# Tuning an antibody Fv against a Streptomyces bacteriocin

The binder covers a patch of strands and adjoining loops on a Streptomyces bacteriocin of the Lactococcin_972 family. This surface mixes aromatic rings, small polar residues and charges of both signs.

Target sequence: MEMKKMAAAVIAVAALTMSTPAFAGEIDAGTDGAYAWTSGSVRHYANIKDRSADGHPVKAQYSYPYFNDDVTTLWEKRGNGYSNKSAYHSSEIWRIKACEYINNWPDDCSGWDTD

Starting antibody Fv: VH: EVQLQQSGAELVRPGASVKLSCKASGYTFTSYDMHWVKQTPVHGLEWIGAIDPGYGSTVYNQKFKGKATLTADISSTTAYMELRSLTSEDSAVYFCISGDEDYGFKYWGQGTTLTVSS VL: DIVMTQSPSSLAVSAGEKVTLSCKSSQSLLRPVLNENYLAWYQQKPGLSPTLLIYWGSTRASGVPDRFTGSGSGTDFTLTITSVQAEDLAVYYCKQHYGGNTFGGGTKLEIK

Modelled complex:
């Protein structure tokens, strides 16, 4: 059973550091050819795996900390089966999605998975 | 060479508080969480919680909420665990742990023995 | 809460024998899309800190001899030592990190 995360919705949290409940589990998103997920106890890392048969570049898009909608991009361009992992981020990743880059076409993206 | 040097053995009375330290060296202190683990003969190894030393955020095992408080000091690259309202149940060896936890708990301190005795 | 159960609680074997240690979790530790189990094994020799042997169910940590093998998936995991040596005297712990961190109760291995 997924638990509703309260950190993004808690207004009183503005005076506190990270207010993520003890259950800050991994979030993930995928398309047929790209899979993105977070890792670490407080979602410190973003990860992206290329699973596309044609080897188009893939990327994770993600945001940190809570209350910040700025998008950070982590690319994997080496082809099918390769994965990339971000540096440790000192605050929580609160949303992530996976995208396939298609030359001269819009990216093929999953929806956001939100904490 | 990564090292986690823990503070020396403590002998304290019930009801008191104690603050254990873990001095990190050989890596960038703010690049990994610091975890704490309790060891007793009866319960074996129990995870207490973790702190992000840069941001100061913490996560606790529910069993240790209200018992343990984790802090860190970036300037001294030292993590701390305070245990309050001590009882004989708090007598244990306590370990600090760092490294990329995705690959398991790799770097362990040498342990600090806490004895709570009337 | 994820409960980790290890068996046996202790055993004694002769050097050179094969041993199999069991670890069971109350729920699956498998990340299906990644096909990775969030389970690790640790060795603690008397008087020392634990050391990491296996992570992700079956990946040996650096410097760990190949006589140590992690296997299993989901809820049932096994640590196998194919030719036990005298320095393998230790307590062995499994640990999950699928939700929080929980250690099993440990298995004490003695060498006759």
């Amino acid at each position: 059973m997924e638990m509703k995360k309260m950190a993004a919705a808690v207004i009183a949290v503005a005076a506190l550091t990270m207010s993520t409940p003890a259950f800050a589990g991994e979030i993930d998103a995928g398309t047929d050819g790209a899979y993105a997920w977070t890792s670490g106890s407080v979602r410190h890392y973003a990860n992206i795996k290329d699973r596309s048969a044609d080897g188009h570049p893939v990327k994770a898009q993600y945001s940190y900390p809570y209350f910040n909608d700025d998008v950070t991009t982590l690319w994997e361009k080496r082809g099918n089966g390769y994965s990339n992992k971000s540096a440790y981020h000192s605050s929580e990743i609160w949303r992530i999605k996976a995208c396939e880059y298609i030359n001269n076409w819009p990216d093929d993206c999953s929806g956001w998975d939100t904490d | 060479e990564v090292q986690l040097q823990q503070s020396g053995a403590e002998l304290v009375r019930p009801g008191a508080s104690v603050k254990l330290s873990c001095k990190a060296s050989g890596y960038t202190f703010t690049s990994y969480d610091m975890h704490w683990v309790k060891q007793t003969p009866v319960h074996g190894l129990e995870w207490i919680g973790a702190i992000d030393p840069g941001y100061g955020s913490t996560v606790y095992n529910q069993k240790f909420k209200g018992k343990a408080t984790l802090t860190a000091d970036i300037s001294s690259t030292t993590a701390y665990m305070e245990l309050r309202s001590l009882t004989s149940e708090d007598s244990a060896v306590y370990f600090c742990i760092s490294g990329d936890e995705d690959y398991g708990f790799k770097y362990w301190g040498q342990g600090t023995t806490l004895t709570v005795s009337s | 809460d994820i409960v980790m159960t290890q068996s046996p609680s202790s055993l004694a074997v002769s050097a050179g024998e094969k041993v199999t240690l069991s670890c069971k979790s109350s729920q699956s530790l498998l990340r299906p899309v990644l096909n990775e189990n969030y389970l690790a094994w640790y060795q603690q020799k008397p008087g020392l800190s634990p050391t990491l042997l296996i992570y992700w169910g079956s990946t040996r940590a650096s410097g760990v001899p190949d006589r140590f093998t992690g296997s299993g998936s989901g809820t049932d995991f096994t640590l196998t030592i194919t030719s036990v040596q005298a320095e393998d005297l230790a307590v062995y712990y499994c640990k999950q990190h699928y939700g929080g961190n929980t250690f099993g109760g440990g298995t004490k291995l003695e060498i006759k």

Every structure and outcome here is computed rather than measured, with binding predicted from how a model scores the interface. Residues are numbered sequentially along each chain, and those of the binder are marked heavy or light. Each mutant is made from the best design so far, called the reference, and compared with it.

At the start, heavy Asp33, Asp52 and Tyr55 face the region around target His44, Tyr88 and Ser90. In CDR-H3, heavy Asp100 and Asp102 form salt bridges with target Lys85. CDR-L1 meets target Glu26, Asp28, Tyr35 and Trp37.

## Heavy Val59Leu

What does lengthening a hydrophobic side chain in CDR-H2 do?

Result: The mutant ranks better and becomes the reference. Valine rests against target Ala22, whereas leucine meets the target loop at Ser41 and Val42. The extra carbon probably helps it reach Val42, a suitably nonpolar partner.

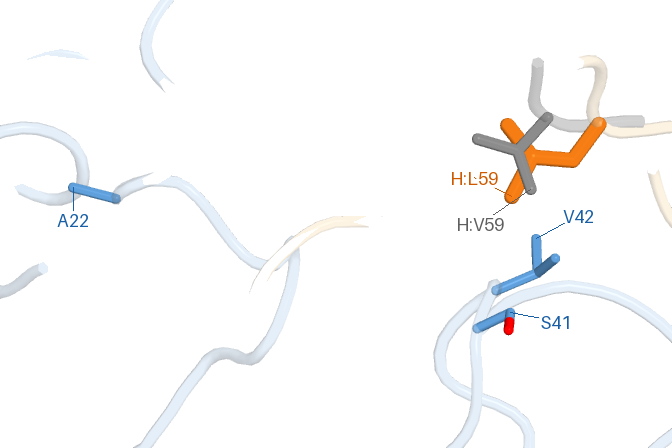
Heavy Val59Leu near target Ala22, Ser41 and Val42, with the old side chain gray, the new one orange and target residues blue. Each close-up shows one of several predicted models, with close polar atoms joined by dashes; the text follows the consensus of the predictions, so the two can differ.

## Heavy Asp52Ser/light Tyr98Ala

What happens when an acid in CDR-H2 and a ring in CDR-L3 both give way to smaller residues?

Result: Predicted binding is stronger, and both replacements carry forward. Heavy Asp52 lies against target His44 and hydrogen-bonds to target Tyr88, Ser90 and the Ser91 backbone, while the serine bonds to His44. Light Tyr98 has no lasting contact, but alanine settles against target Phe23 and forms a backbone-to-backbone hydrogen bond with target Ala24.

Light Arg31, Pro32 and Tyr38 also close around target Phe23, which suggests that the small residue makes room for this loop. This mutant alone cannot divide the credit between its replacements.

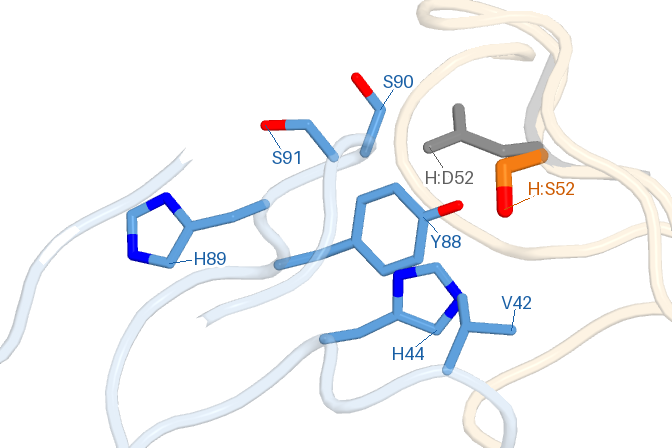
Heavy Asp52Ser among target residues including His44, Tyr88, Ser90 and Ser91.

## Light Leu29Pro/Leu30Phe

How does CDR-L1 respond to proline and phenylalanine in place of neighboring leucines?

Result: The mutant ranks far worse and is dropped. The leucines only graze target Phe23, and the mutant cannot be placed reliably on the target, so its contacts are unknown. Proline's restricted backbone or the bulky ring may distort a loop that supplies much of the light chain's interface.

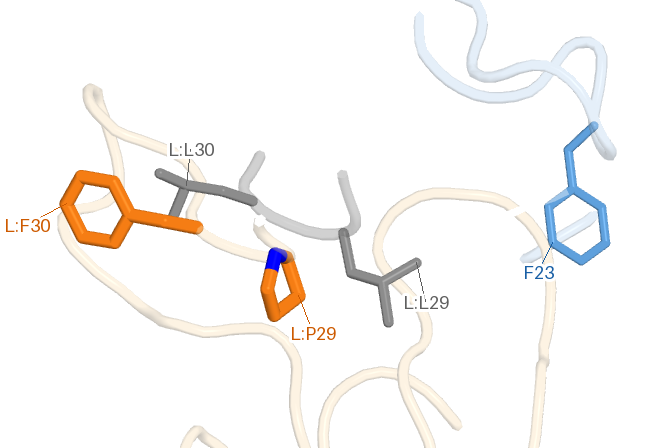
Light Leu29Pro/Leu30Phe beside target Phe23.

## Heavy Glu101Tyr

What follows from exchanging an acid for an aromatic residue in CDR-H3?

Result: Computed binding goes up sharply, making this the new reference. Glutamate lies against target Gly40 and Ser41 and hydrogen-bonds to the latter's side chain and backbone. Tyrosine covers the same residues without those bonds, and heavy Asp33 loses its packing against target His44.

A flat ring may suit the exposed backbone at a glycine, and removing a charge between heavy Asp100 and Asp102 may ease repulsion. A design can therefore give up hydrogen bonds and still rank better.

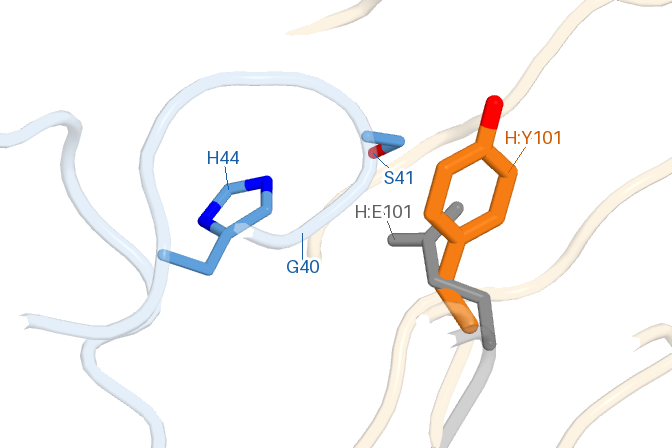
Heavy Glu101Tyr with target Gly40, Ser41 and His44.

## Light Leu34Ile

Does it matter where this CDR-L1 side chain branches?

Result: Predicted binding is about the same, so the reference keeps leucine. Either isomer leans on the rings of target Tyr35 and Trp37, which seem to accept both hydrophobic shapes. Heavy Asp100 gains a hydrogen bond to target Tyr45 with no evident benefit.

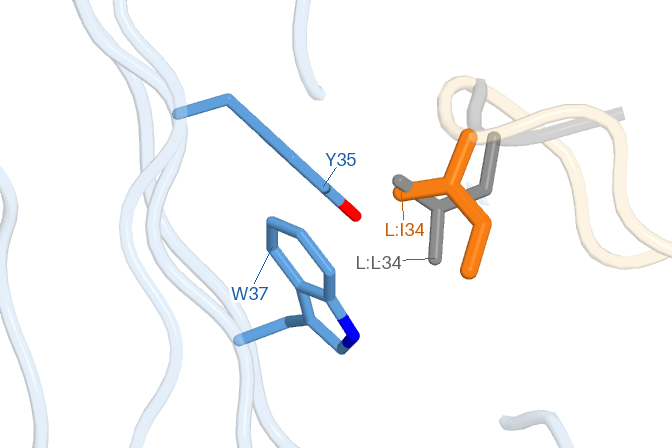
Light Leu34Ile against target Tyr35 and Trp37.

## Heavy Ser31Lys/Asp100Gln

What is the effect of adding a positive charge to CDR-H1 while removing a negative one from CDR-H3?

Result: The pair is computed to be highly unfavorable and is set aside. In the reference, heavy Ser31 merely brushes target Tyr45 and Tyr88, while heavy Asp100 sits against Tyr45 and pairs with target Lys85. The mutant has no dependable docked structure. Losing the salt bridge is a plausible cause, although the added lysine could also contribute.

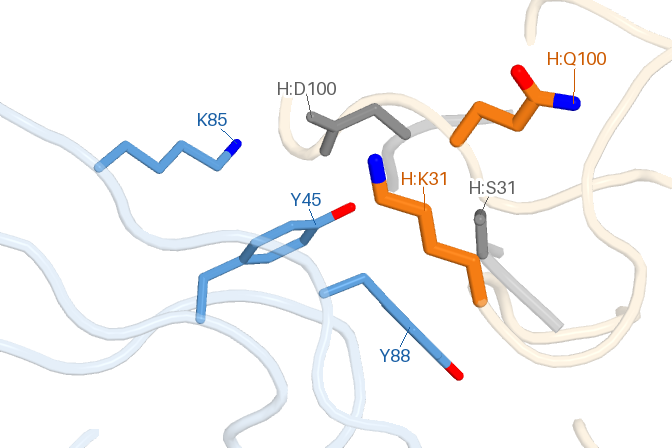
Heavy Ser31Lys/Asp100Gln laid onto the earlier design's pose, with target Tyr45, Lys85 and Tyr88.

## Heavy Leu59Ile

How does isoleucine compare with leucine at this CDR-H2 position?

Result: The two rank about equally, and leucine stays. Isoleucine keeps the contact with target Val42 and adds Ser41, while heavy Ser52 loses its hydrogen bond to target His44. Given the earlier comparison with valine, size appears to matter more here than branching.

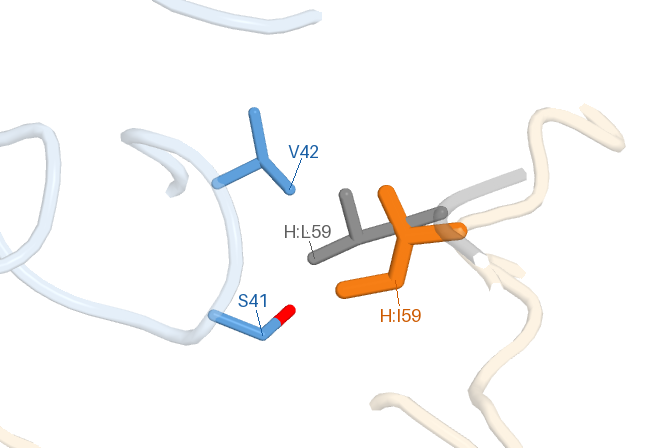
Heavy Leu59Ile next to target Ser41 and Val42.

## Light Tyr38Phe

What changes when this CDR-L1 ring has no hydroxyl?

Result: Computed binding goes down steeply, and tyrosine is retained. Tyrosine touches target Phe23, Ala24 and Glu26 and hydrogen-bonds to Glu26, whereas phenylalanine keeps only Phe23. Light Arg31 also loses its salt bridge to target Glu26, and heavy Ser52 loses its bond to target His44 and its packing with Ser90. The hydroxyl probably holds the target glutamate in a wider polar network, which would explain why so small a change reaches so far.

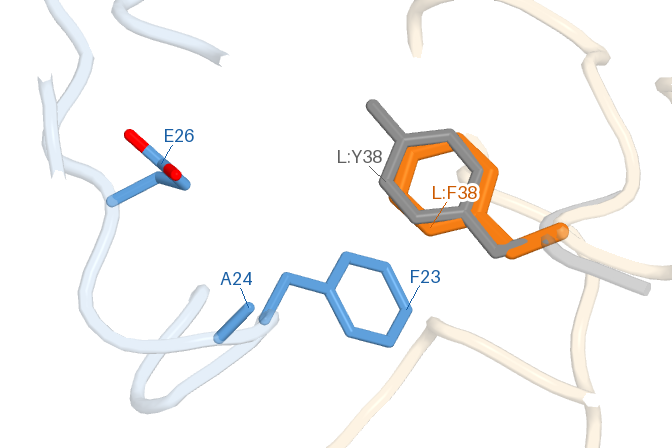
Light Tyr38Phe with target Phe23, Ala24 and Glu26.

## Heavy Ser31Ile/Ser52Ala

What if serines in CDR-H1 and CDR-H2 both become nonpolar?

Result: The ranking is essentially unchanged, and neither replacement is kept. At heavy 31, isoleucine skims target Tyr45 and Tyr88 just as serine does. At heavy 52, alanine stays against target Ser90 but gives up the hydrogen bonds to target His44 and Tyr88. Those bonds seem dispensable, unless the replacements offset each other.

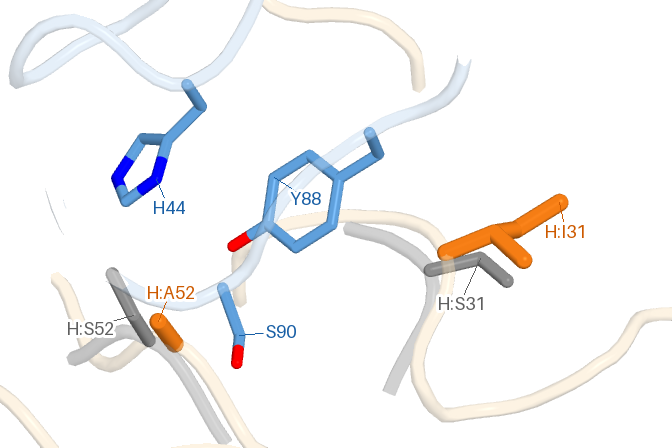
Heavy Ser31Ile/Ser52Ala with target His44, Tyr88 and Ser90.

## Heavy Tyr103Arg

How does arginine fare in place of this CDR-H3 tyrosine?

Result: Predicted binding is much weaker, so the reference stands. Tyrosine makes only marginal contact with target Lys85, and the model finds no trustworthy arrangement for the mutant. Arginine might repel that lysine or compete for the aspartates that engage it, or the tyrosine might support the loop's shape.

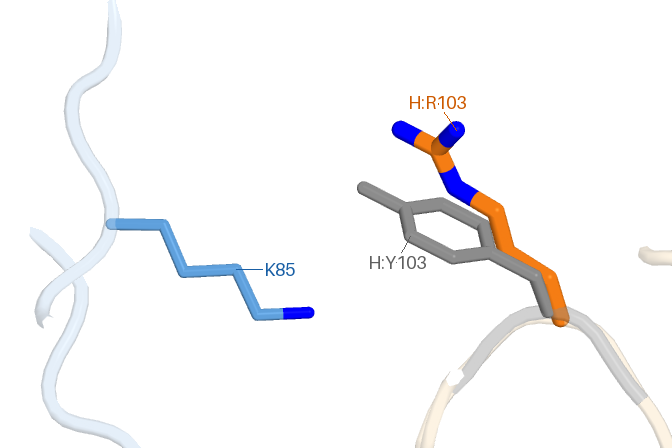
Heavy Tyr103Arg laid onto the earlier design's pose, near target Lys85.

## Light Ala98Tyr

What happens when the original CDR-L3 tyrosine returns on its own?

Result: The mutant is inferior by the score, and alanine remains. Tyrosine contacts target Ala22 and Phe23 but lacks alanine's backbone bond to target Ala24. Light Tyr38 also parts from target Phe23, light Arg31 loses its salt bridge to target Glu26, and heavy Ser52 leaves target Ser90. This reversal shows that alanine helps in its own right, probably by letting the backbones approach.

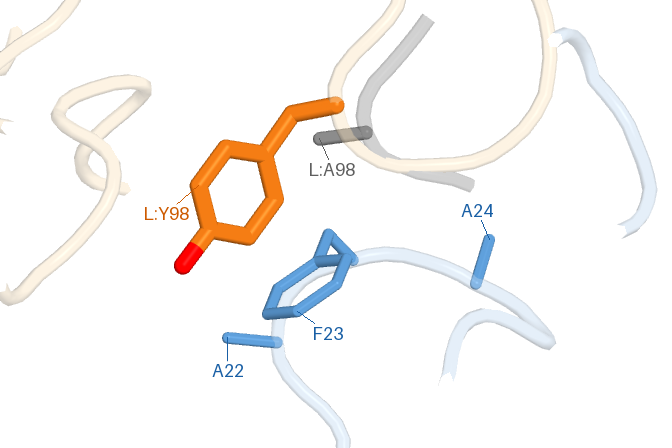
Light Ala98Tyr beside target Ala22, Phe23 and Ala24.

## Heavy Tyr101Ser

How does a small hydroxyl-bearing residue compare with tyrosine in CDR-H3?

Result: It ranks worse and is not adopted. Tyrosine covers target Gly40 and Ser41, while serine holds no persistent contact and is presumably too short. Heavy Asp33 regains its packing against target His44, which does not make up the difference.

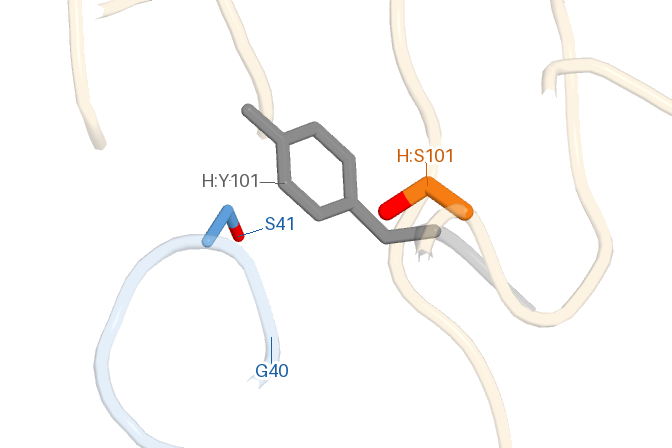
Heavy Tyr101Ser near target Gly40 and Ser41.

## Heavy Tyr101Phe

What about keeping the ring and removing the hydroxyl?

Result: Computed binding goes down, and tyrosine stays. Both rings lie against target Gly40 and Ser41, and heavy Asp102 gains packing with target Ser39, so the contacts do not explain the loss. Tyrosine's polar tip may be better suited to these surroundings.

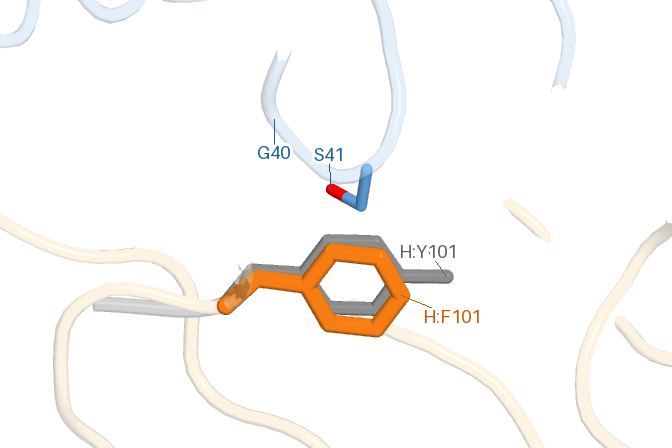
Heavy Tyr101Phe against target Gly40 and Ser41.

## Heavy Thr30Ser

Does removing a methyl group in CDR-H1 make a difference?

Result: Predicted binding holds about level, and the reference keeps threonine. Both residues scarcely reach target Tyr88, consistent with a peripheral position. A new hydrogen bond from heavy Asp100 to target Tyr45 again brings no clear gain.

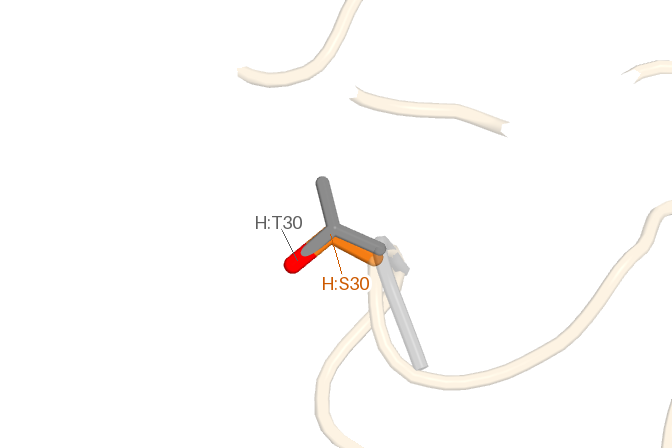
Heavy Thr30Ser, with no target residue close enough to be drawn.

## The resulting design

The best design carries heavy Asp52Ser/Val59Leu/Glu101Tyr and light Tyr98Ala. It ranks far better than the start, and its interface is predicted with confidence.

Final sequence: VH: EVQLQQSGAELVRPGASVKLSCKASGYTFTSYDMHWVKQTPVHGLEWIGAISPGYGSTLYNQKFKGKATLTADISSTTAYMELRSLTSEDSAVYFCISGDYDYGFKYWGQGTTLTVSS VL: DIVMTQSPSSLAVSAGEKVTLSCKSSQSLLRPVLNENYLAWYQQKPGLSPTLLIYWGSTRASGVPDRFTGSGSGTDFTLTITSVQAEDLAVYYCKQHAGGNTFGGGTKLEIK

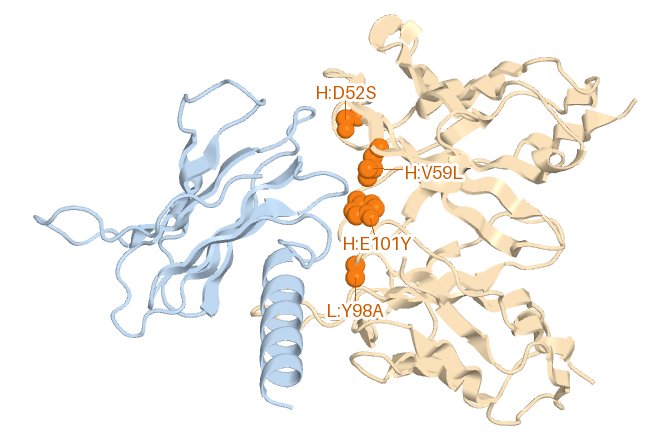
The whole final complex, with the target pale blue, the binder pale orange and side chains that differ from the start as orange spheres.

## What this target wants from a binder

On the heavy chain, the predictions favor tyrosine at 101 over target Gly40 and Ser41, in preference to glutamate, serine or phenylalanine. The flanking heavy Asp100 and Asp102 pair with target Lys85. Leucine or isoleucine at heavy 59 reaches target Val42. Heavy Asp33 and Tyr55 cover the region around target Tyr88 and Ser90, where serine or alanine appears acceptable at heavy 52.

On the light chain, the predictions favor a small residue at 98, allowing a backbone bond to target Ala24, and tyrosine at 38, whose hydroxyl engages target Glu26. Light Arg31 complements target Glu26 and Asp28, while leucine or isoleucine at light 34 suits target Tyr35 and Trp37.

The predictions argue against removing the hydroxyl at light 38 or heavy 101, restoring bulk at light 98, or combining proline and phenylalanine at light 29 and 30. They also disfavor arginine at heavy 103 and the heavy Ser31Lys/Asp100Gln pair, both of which make the binder more positive near target Lys85.